# Design review: an antibody Fv against a Bacillaceae sporulation protein

The surface this Fv covers on its target, a sporulation protein from Bacillaceae, is mostly helical and finishes in a short loop at the end of the sequence. It mixes acidic side chains with exposed nonpolar ones. Every structure and outcome here is a model's prediction about the interface, and none is a laboratory measurement.

Target sequence: MNQPLLYVREILAGHTESKFGKEIYSKLTNSGHDTEEYFVRSLSGEEMYYLNSILAEAIDYANQEKDDERSRQLNAVYELLTI

Starting design: VH: EVQLVESGGGLVQPGGSLRLSCAASGFTFKYGRFHWVRQAPGKGLEWVASIDFYFGWASYADSVKGRFTISADTSKNTAYLQMNSLRAEDTAVYYCARTDFSGLAYWGQGTLVTVSS VL: DIQMTQSPSSLSASVGDRVTITCRASQSIDYDLAWYQQKPGKAPKLLIYSADKLKSGVPSRFSGSRSGTDFTLTISSLQPEDFATYYCQQYFQRPLTFGQGTKVEIK

Computed backbone of the complex, before any changes:
């Protein structure tokens, strides 16, 4: 699992109480995806919408905390989620 | 019900300016991206610009870069395209479109921009 | 930039025919391809996303497939409302690019 996906896993671990959060977390942790592209391809449109919303908030928080590395790593996945 | 309505098209001389608006209703504009796509008379579709609603990050086709500016006012559920230094090749119907993360699922009716002497 | 080459540019068909339209990407775009239908004077309508997923509310006679960089839209039994122009579009990277379109006309 590459570094962007490790950051995404950390964020998703805090969202497993929701149906989509649990499903996306399961896809990330149980499928052995090594790349962001492969992981994003496994998601439904609804899962992409949900992940986009939590990543936007997480990136914004990382920017407020001046955590440039976290922001950059999360953005590597965020940029793949939207058409 | 999701709706997009473009306005602001019209006839303008080369070198002129126009501002297009796209008003949206039927959902909360917080996440996702918004696009302008144009179609010259009798021709195919051409992507023009995109904006990320959450961050306001914009991107542009090379053919319009430096002349066009996309923006959004999320409090009004409205996106804009400011078009400056217009050229004859900018003549097209301009559509606004929004993804629901399953492609460009929502389109407006289009507004015609004619750039002619 | 990724070029999308669509074929044929036009075709004539009868109601009930099976219609196949192809689109080739100039490089790998994974499954990041959409198909749109457009009628004269109207905005495009999304039919297929992710190469092979049918948009909700679109009739099941429409289907999409991928083989490498070759993508296919199939209409299994053409209906009168299907006479239109069809576009493919990649969304793998910016700039977003469309095929040149395929006009499906009544025979």
């Amino acid at each position: 699992m590459n570094q962007p996906l490790l950051y995404v896993r950390e964020i998703l671990a805090g969202h497993t109480e929701s149906k989509f959060g649990k499903e996306i977390y399961s896809k990330l942790t149980n499928s052995g995806h090594d790349t962001e592209e492969y992981f994003v391809r496994s998601l439904s449109g609804e899962e992409m919408y949900y992940l986009n919303s939590i990543l936007a908030e997480a990136i914004d928080y990382a920017n407020q905390e001046k955590d440039d590395e976290r922001s950059r790593q999360l953005n590597a996945v965020y940029e793949l989620l939207t058409i | 019900e999701v709706q997009l309505v473009e306005s602001g098209g019209g006839l303008v001389q080369p070198g002129g300016s126009l501002r297009l608006s796209c008003a949206a209703s039927g959902f909360t504009f917080k996440y996702g991206r918004f696009h302008w796509v144009r179609q010259a008379p009798g021709k195919g579709l051409e992507w023009v610009a995109s904006i990320d609603f959450y961050f306001g990050w914009a991107s542009y086709a090379d053919s319009v870069k430096g002349r066009f500016t996309i923006s959004a006012d999320t409090s009004k559920n409205t996106a804009y395209l400011q078009m400056n230094s217009l050229r004859a090749e900018d003549t097209a119907v301009y559509y606004c479109a929004r993804t629901d993360f399953s492609g460009l699922a929502y389109w407006g009716q289009g507004t015609l921009v004619t750039v002619s002497s | 930039d990724i070029q999308m080459t669509q074929s044929p540019s036009s075709l004539s068909a009868s109601v009930g025919d099976r219609v196949t339209i192809t689109c080739r990407a100039s490089q790998s775009i994974d499954y990041d391809l959409a198909w749109y239908q457009q009628k004269p004077g109207k905005a495009p309508k999304l039919l297929i996303y992710s190469a092979d997923k049918l948009k909700s509310g679109v009739p099941s006679r429409f289907s999409g497939s991928r083989s490498g960089t070759d993508f296919t839209l199939t209409i299994s039994s053409l209906q009168p409302e299907d006479f239109a122009t069809y576009y493919c579009q990649q969304y793998f990277q910016r700039p977003l690019t469309f095929g040149q379109g395929t006009k499906v006309e009544i025979k």

Numbering runs sequentially along each chain, without an antibody scheme. At the start, heavy K30, Y31, Y54 and F55 cover the target helix around A56, E57 and D60, and heavy F101 lies near target M48. Heavy R33, H35 and T99 and light Y91 gather around the target's tail, T82 and I83. Light Y31 rests on target R41.

## The central helix and the tail

Trial 1 combines heavy G32S, Y54I and F101L, and predicted binding is greatly reduced. In the starting design, heavy G32 grazes target N52, while heavy Y54 lies against target A56, E57 and D60 and hydrogen-bonds to both acids. Heavy F101 covers target M48, Y49, N52 and L81. The variant cannot be placed reliably. Losing two aromatic rings may cost too much packing, but no single edit can be blamed.

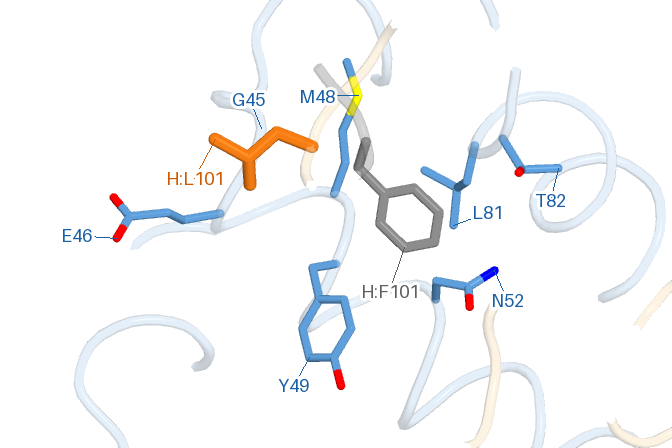
Heavy F101L is overlaid near target M48, Y49, N52 and L81, with the old side chain gray, the new one orange and the target's residues blue. Dashes in these pictures mark polar contacts in a single prediction; some don't hold up in repeat predictions, and the text doesn't count them.

Trial 2 makes heavy T99S, D100E and S102R in CDR-H3, and the modelled interface improves. Heavy S99 keeps the threonine's contact with target I83 and adds a hydrogen bond to T82. Heavy R102 reaches target L80, lying against it and hydrogen-bonding to its backbone, where serine had no stable partner. Neither acid at heavy 100 makes a lasting contact. Elsewhere, light R94 gains a hydrogen bond to the backbone of target I83, and light D30 comes near the like-charged target E37. Better anchoring of the tail plausibly explains the gain, and all three edits pass into the current lead.

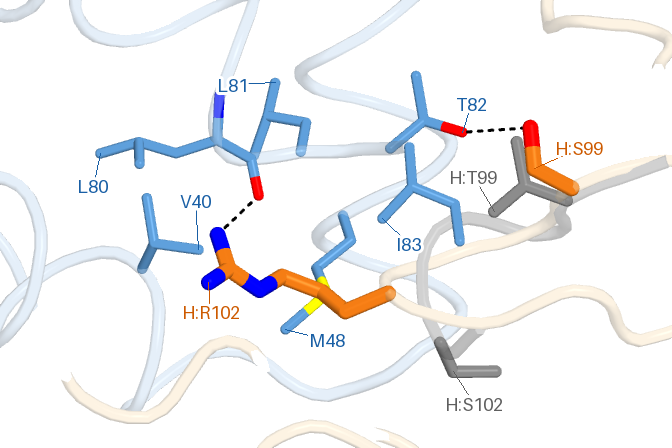
An overlay shows heavy S102R and T99S beside target M48, L80, T82 and I83.

With heavy R33E, Y54R and G103N in trial 3, computed binding goes down sharply. In the current lead, heavy R33 forms a salt bridge with target E79 and touches T82 and I83, heavy Y54 sits on the acidic helix, and heavy G103 just brushes target I83. No dependable arrangement emerges for the variant. A glutamate near target E79 could be repelled, though its effect cannot be separated from the others.

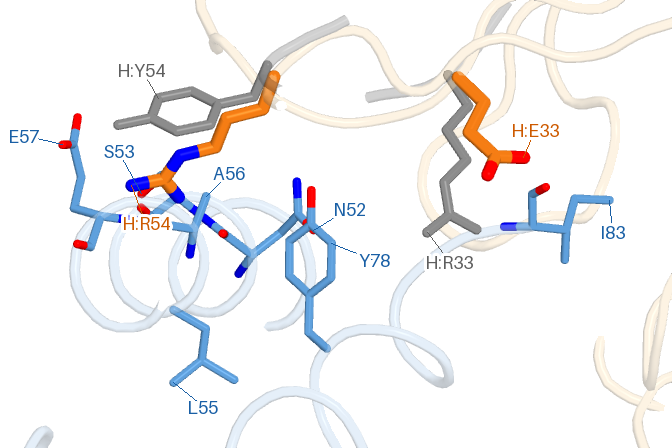
Heavy Y54R and R33E are overlaid among target A56, E57, Y78 and I83.

Trial 4, with heavy K30N, S99W and G103Y, is predicted to impair binding. Heavy N30 loses the lysine's salt bridge to target E57. Heavy W99 still touches target I83 but gives up the hydrogen bond to T82, and heavy Y103 reaches target M48. Heavy R33 gains a hydrogen bond to target T82, and new salt bridges join light D32 to target R41 and light R94 to target E79. However, packing is lost between heavy Y54 and target E57, and between light Y31 and target R41. The larger side chains may shift the fit at a cost the new contacts do not repay.

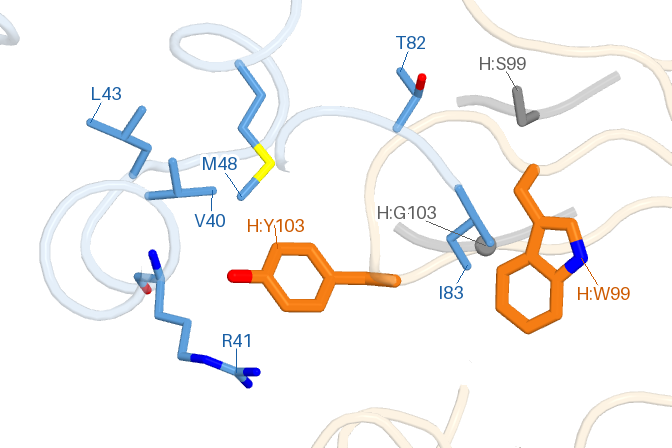
Heavy S99W and G103Y appear with target R41, M48, T82 and I83.

Trial 5 makes heavy R33K alone, which is predicted to be harmless. Lysine preserves the salt bridge to target E79 and the contact with I83. It also hydrogen-bonds to target T82, while heavy S99 stops doing so. Either long, positive side chain seems to suit this site, and the current lead retains arginine.

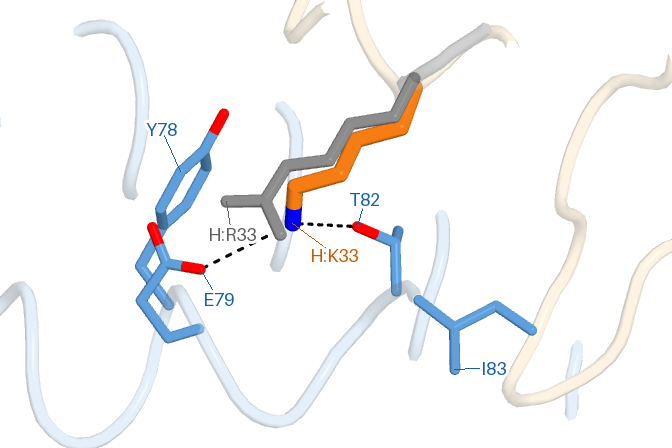
Heavy R33K is shown beside target Y78, E79, T82 and I83.

## The acidic patches and the light-chain edge

In trial 6, heavy Y31R and S99N accompany light S50K, and the modelled interface deteriorates severely. Beforehand, heavy Y31 lies on target S53 and A56 and hydrogen-bonds to E57, heavy S99 holds the tail, and light S50 has no regular partner. The variant's position is too uncertain to read new contacts. Loss of the tyrosine's flat packing face is one possible cause.

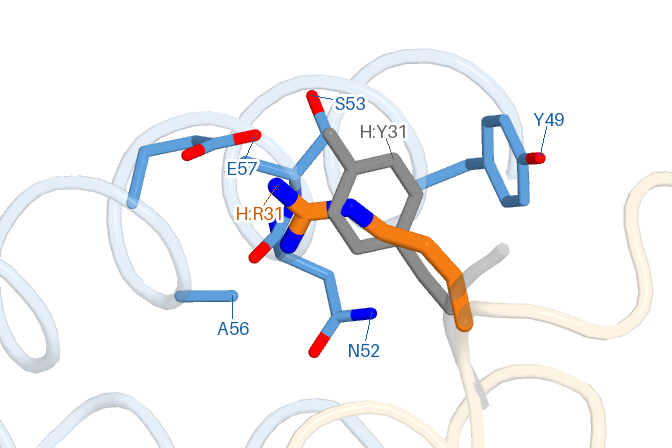
Heavy Y31R is overlaid near target Y49, S53, A56 and E57.

Heavy Y54M, R98L and S99D, the edits of trial 7, are together predicted to be very harmful. They remove the ring on target A56, E57 and D60, replace an arginine that skims target Y49, and put an acid where serine meets target T82 and I83. The model finds no convincing placement. Making CDR-H3 more negative against an acidic target could contribute, as could losing the ring.

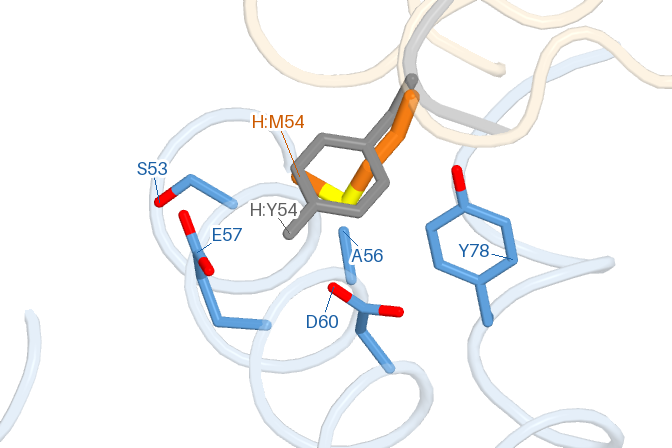
An overlay places heavy Y54M by target A56, E57, D60 and Y78.

Trial 8 introduces light S50I, and predicted binding is essentially unchanged. Isoleucine rests against target R41, where serine made no persistent contact. A small nonpolar contact with a flexible, charged side chain may be worth little. The edit is not kept.

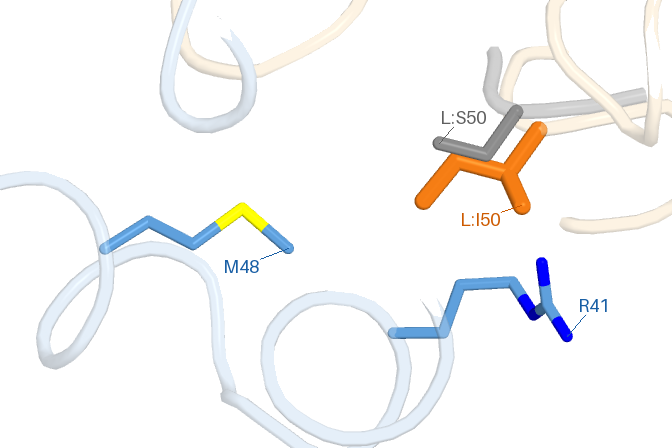
Light S50I is drawn with target R41 and M48.

Trial 9 makes heavy R33Y, and computed binding goes down steeply. Tyrosine still touches target T82 but loses the salt bridge to E79 and the contact with I83. The hydrogen bond from heavy S99 to target T82 also disappears, and easing the like-charge approach of light D30 to target E37 does not compensate. Since lysine is tolerated at heavy 33, the likely requirement is a positive charge on a flexible side chain.

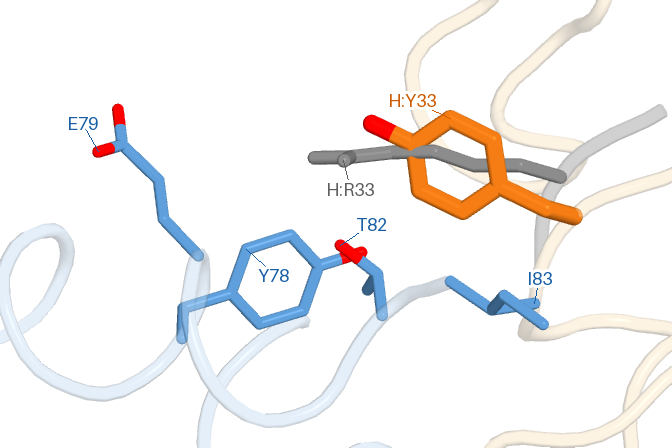
Heavy R33Y appears alongside target Y78, E79, T82 and I83.

Heavy Y54R, alone in trial 10, is predicted to impair binding severely. Arginine forms salt bridges with target E57 and D60, but the tyrosine's packing on those residues and A56 is gone. Heavy K30 and R33 lose their respective salt bridges to target E57 and E79, and heavy Y31 leaves target S53. Arginine may compete with heavy K30 and unsettle the surrounding loops. Matching the patch's charge appears to be a poor substitute for covering it with a ring.

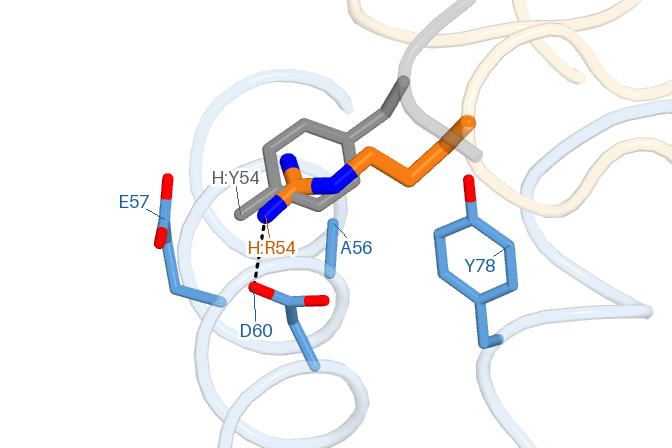
Heavy Y54R is shown with target A56, E57, D60 and Y78.

## In and around the heavy-chain loops

Trial 11 makes heavy F53L, and predicted binding is improved. Neither side chain has a sustained contact with the target, so contacts do not explain the gain. Leucine might help CDR-H2 seat the neighbouring heavy D52, Y54 and F55. The edit joins the current lead.

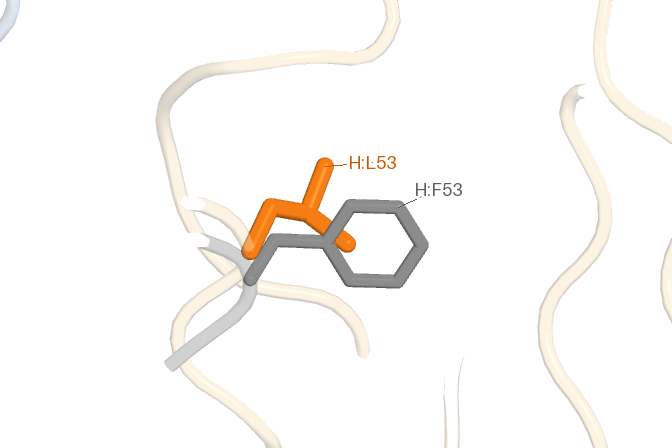
Heavy F53L is shown with no target residue close enough to draw.

Trial 12 joins heavy W57R and R102P to light K53S, and the modelled interface deteriorates markedly. Heavy R57 turns the tryptophan's glancing contacts into a hydrogen bond to target N75 and a salt bridge with E79. Heavy P102 touches target G45 and M48 but loses the arginine's packing and backbone hydrogen bond at L80. Light S53 drops the lysine's hydrogen bond to the backbone of target R41. Heavy F55, S99 and L104 also lose interactions with target D60, T82 and I83, respectively. Proline may distort CDR-H3, although this trial does not isolate it.

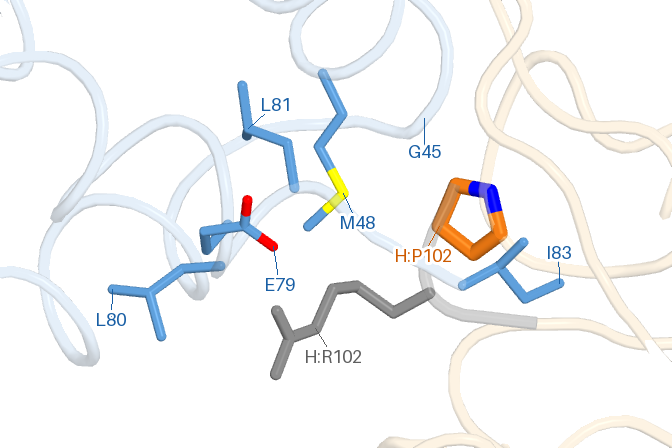
Heavy R102P sits among target G45, M48, L80 and I83.

Heavy F34M in trial 13 is predicted to be harmless. Neither residue engages the target steadily, and methionine presumably fills a similar nonpolar space within the antibody. The current lead stays as it is.

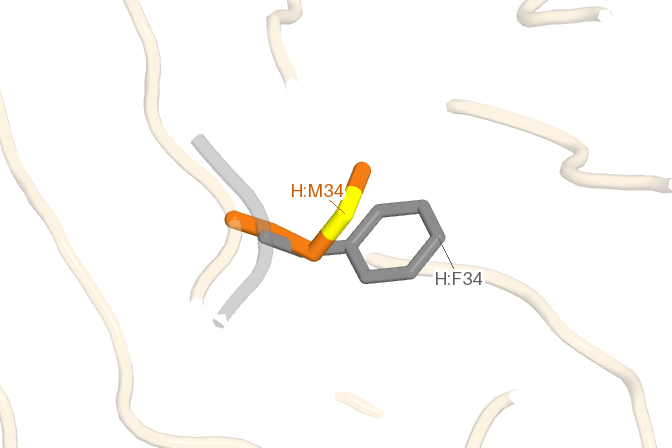
Heavy F34M appears without any target residue in drawing range.

After heavy A58T in trial 14, computed binding stays about level. Heavy 58 has no stable target partner before or after. Its neighbour, heavy W57, settles against target Y78 without evident benefit, and the edit is not adopted here.

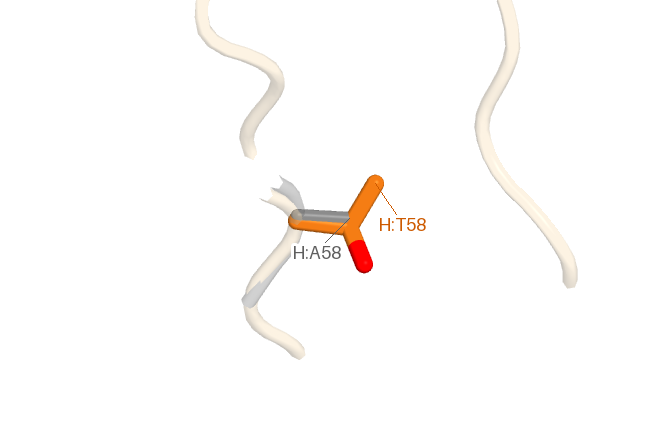
Heavy A58T is pictured with no target residue near enough to include.

Trial 15 makes heavy F101S, leaving predicted binding about the same. In the current lead the ring touches target G45 and M48. Serine keeps the M48 contact, while heavy Y31 gains one with target Y49, which may offset the loss. This ring seems dispensable in this setting, though the current lead retains it.

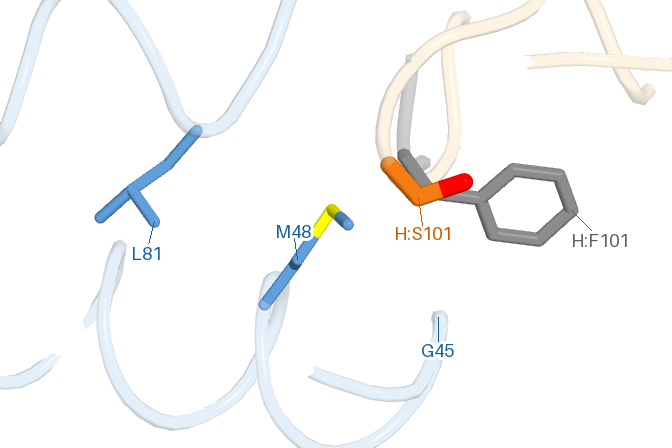
Heavy F101S is drawn beside target G45, M48 and L81.

Trial 16 combines heavy F34M, Y54F and A58T, and the set is predicted to be helpful. Heavy F54 still covers target A56, E57 and D60, without the tyrosine's hydrogen bonds. Heavy M34 and T58 make no regular target contact. Heavy W57 gains packing on target Y78, as in trial 14, while heavy D52 loses its own. Because F34M and A58T are each neutral alone, Y54F is a plausible contributor, but the edits may work only in combination. The hydroxyl, at least, appears unnecessary, and all three edits are kept.

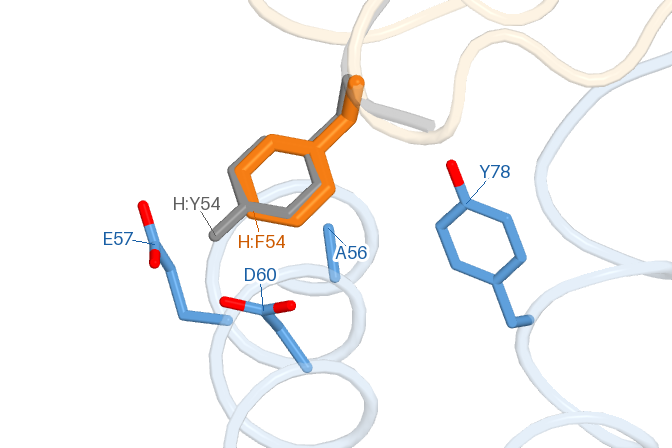
Heavy Y54F is shown against target A56, E57, D60 and Y78.

## The whole interface

The best design is that of trial 16, carrying heavy F34M, F53L, Y54F, A58T, T99S, D100E and S102R with an unchanged light chain. Its predicted binding is far better than at the start, and its interface is modelled with confidence.

Final design: VH: EVQLVESGGGLVQPGGSLRLSCAASGFTFKYGRMHWVRQAPGKGLEWVASIDLFFGWTSYADSVKGRFTISADTSKNTAYLQMNSLRAEDTAVYYCARSEFRGLAYWGQGTLVTVSS VL: DIQMTQSPSSLSASVGDRVTITCRASQSIDYDLAWYQQKPGKAPKLLIYSADKLKSGVPSRFSGSRSGTDFTLTISSLQPEDFATYYCQQYFQRPLTFGQGTKVEIK

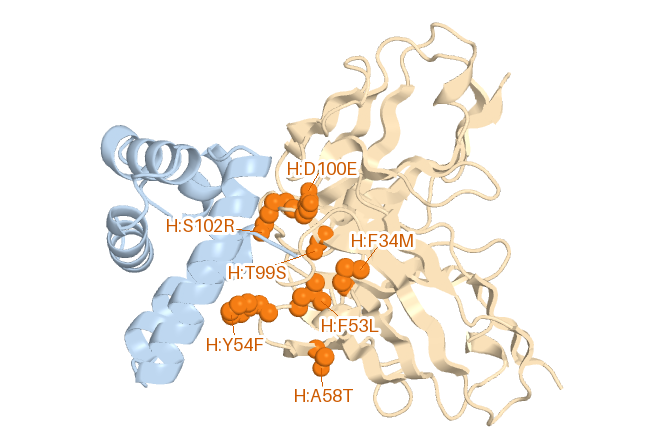
The whole final complex shows the target in pale blue and the binder in pale orange, with side chains that differ from the start as orange spheres.

The predictions favor aromatic cover over target A56, E57 and D60, supplied by heavy Y31, F54 and F55, with heavy K30 pairing with target E57. Heavy D52 and W57 meet target Y78, and target E79 calls for arginine or lysine at heavy 33. Around the tail, the favored combination has a small hydroxyl side chain at heavy 99 for target T82 and a long hydrogen-bond donor at heavy 102 for the backbone of target L80. Heavy H35 and L104 and light Y91 and R94 surround target I83. Away from direct contact, leucine is preferred to phenylalanine at heavy 53, while heavy 101 and light 50 show some latitude.

The predictions argue against tyrosine at heavy 33 and arginine at heavy 54. Nonaromatic replacements at heavy 31 or 54, larger or acidic residues at heavy 99 and proline at heavy 102 also deserve caution, though apart from Y54R that evidence comes only from combined edits. Extra salt bridges bring no predicted gain where existing packing and hydrogen bonds are lost along the way.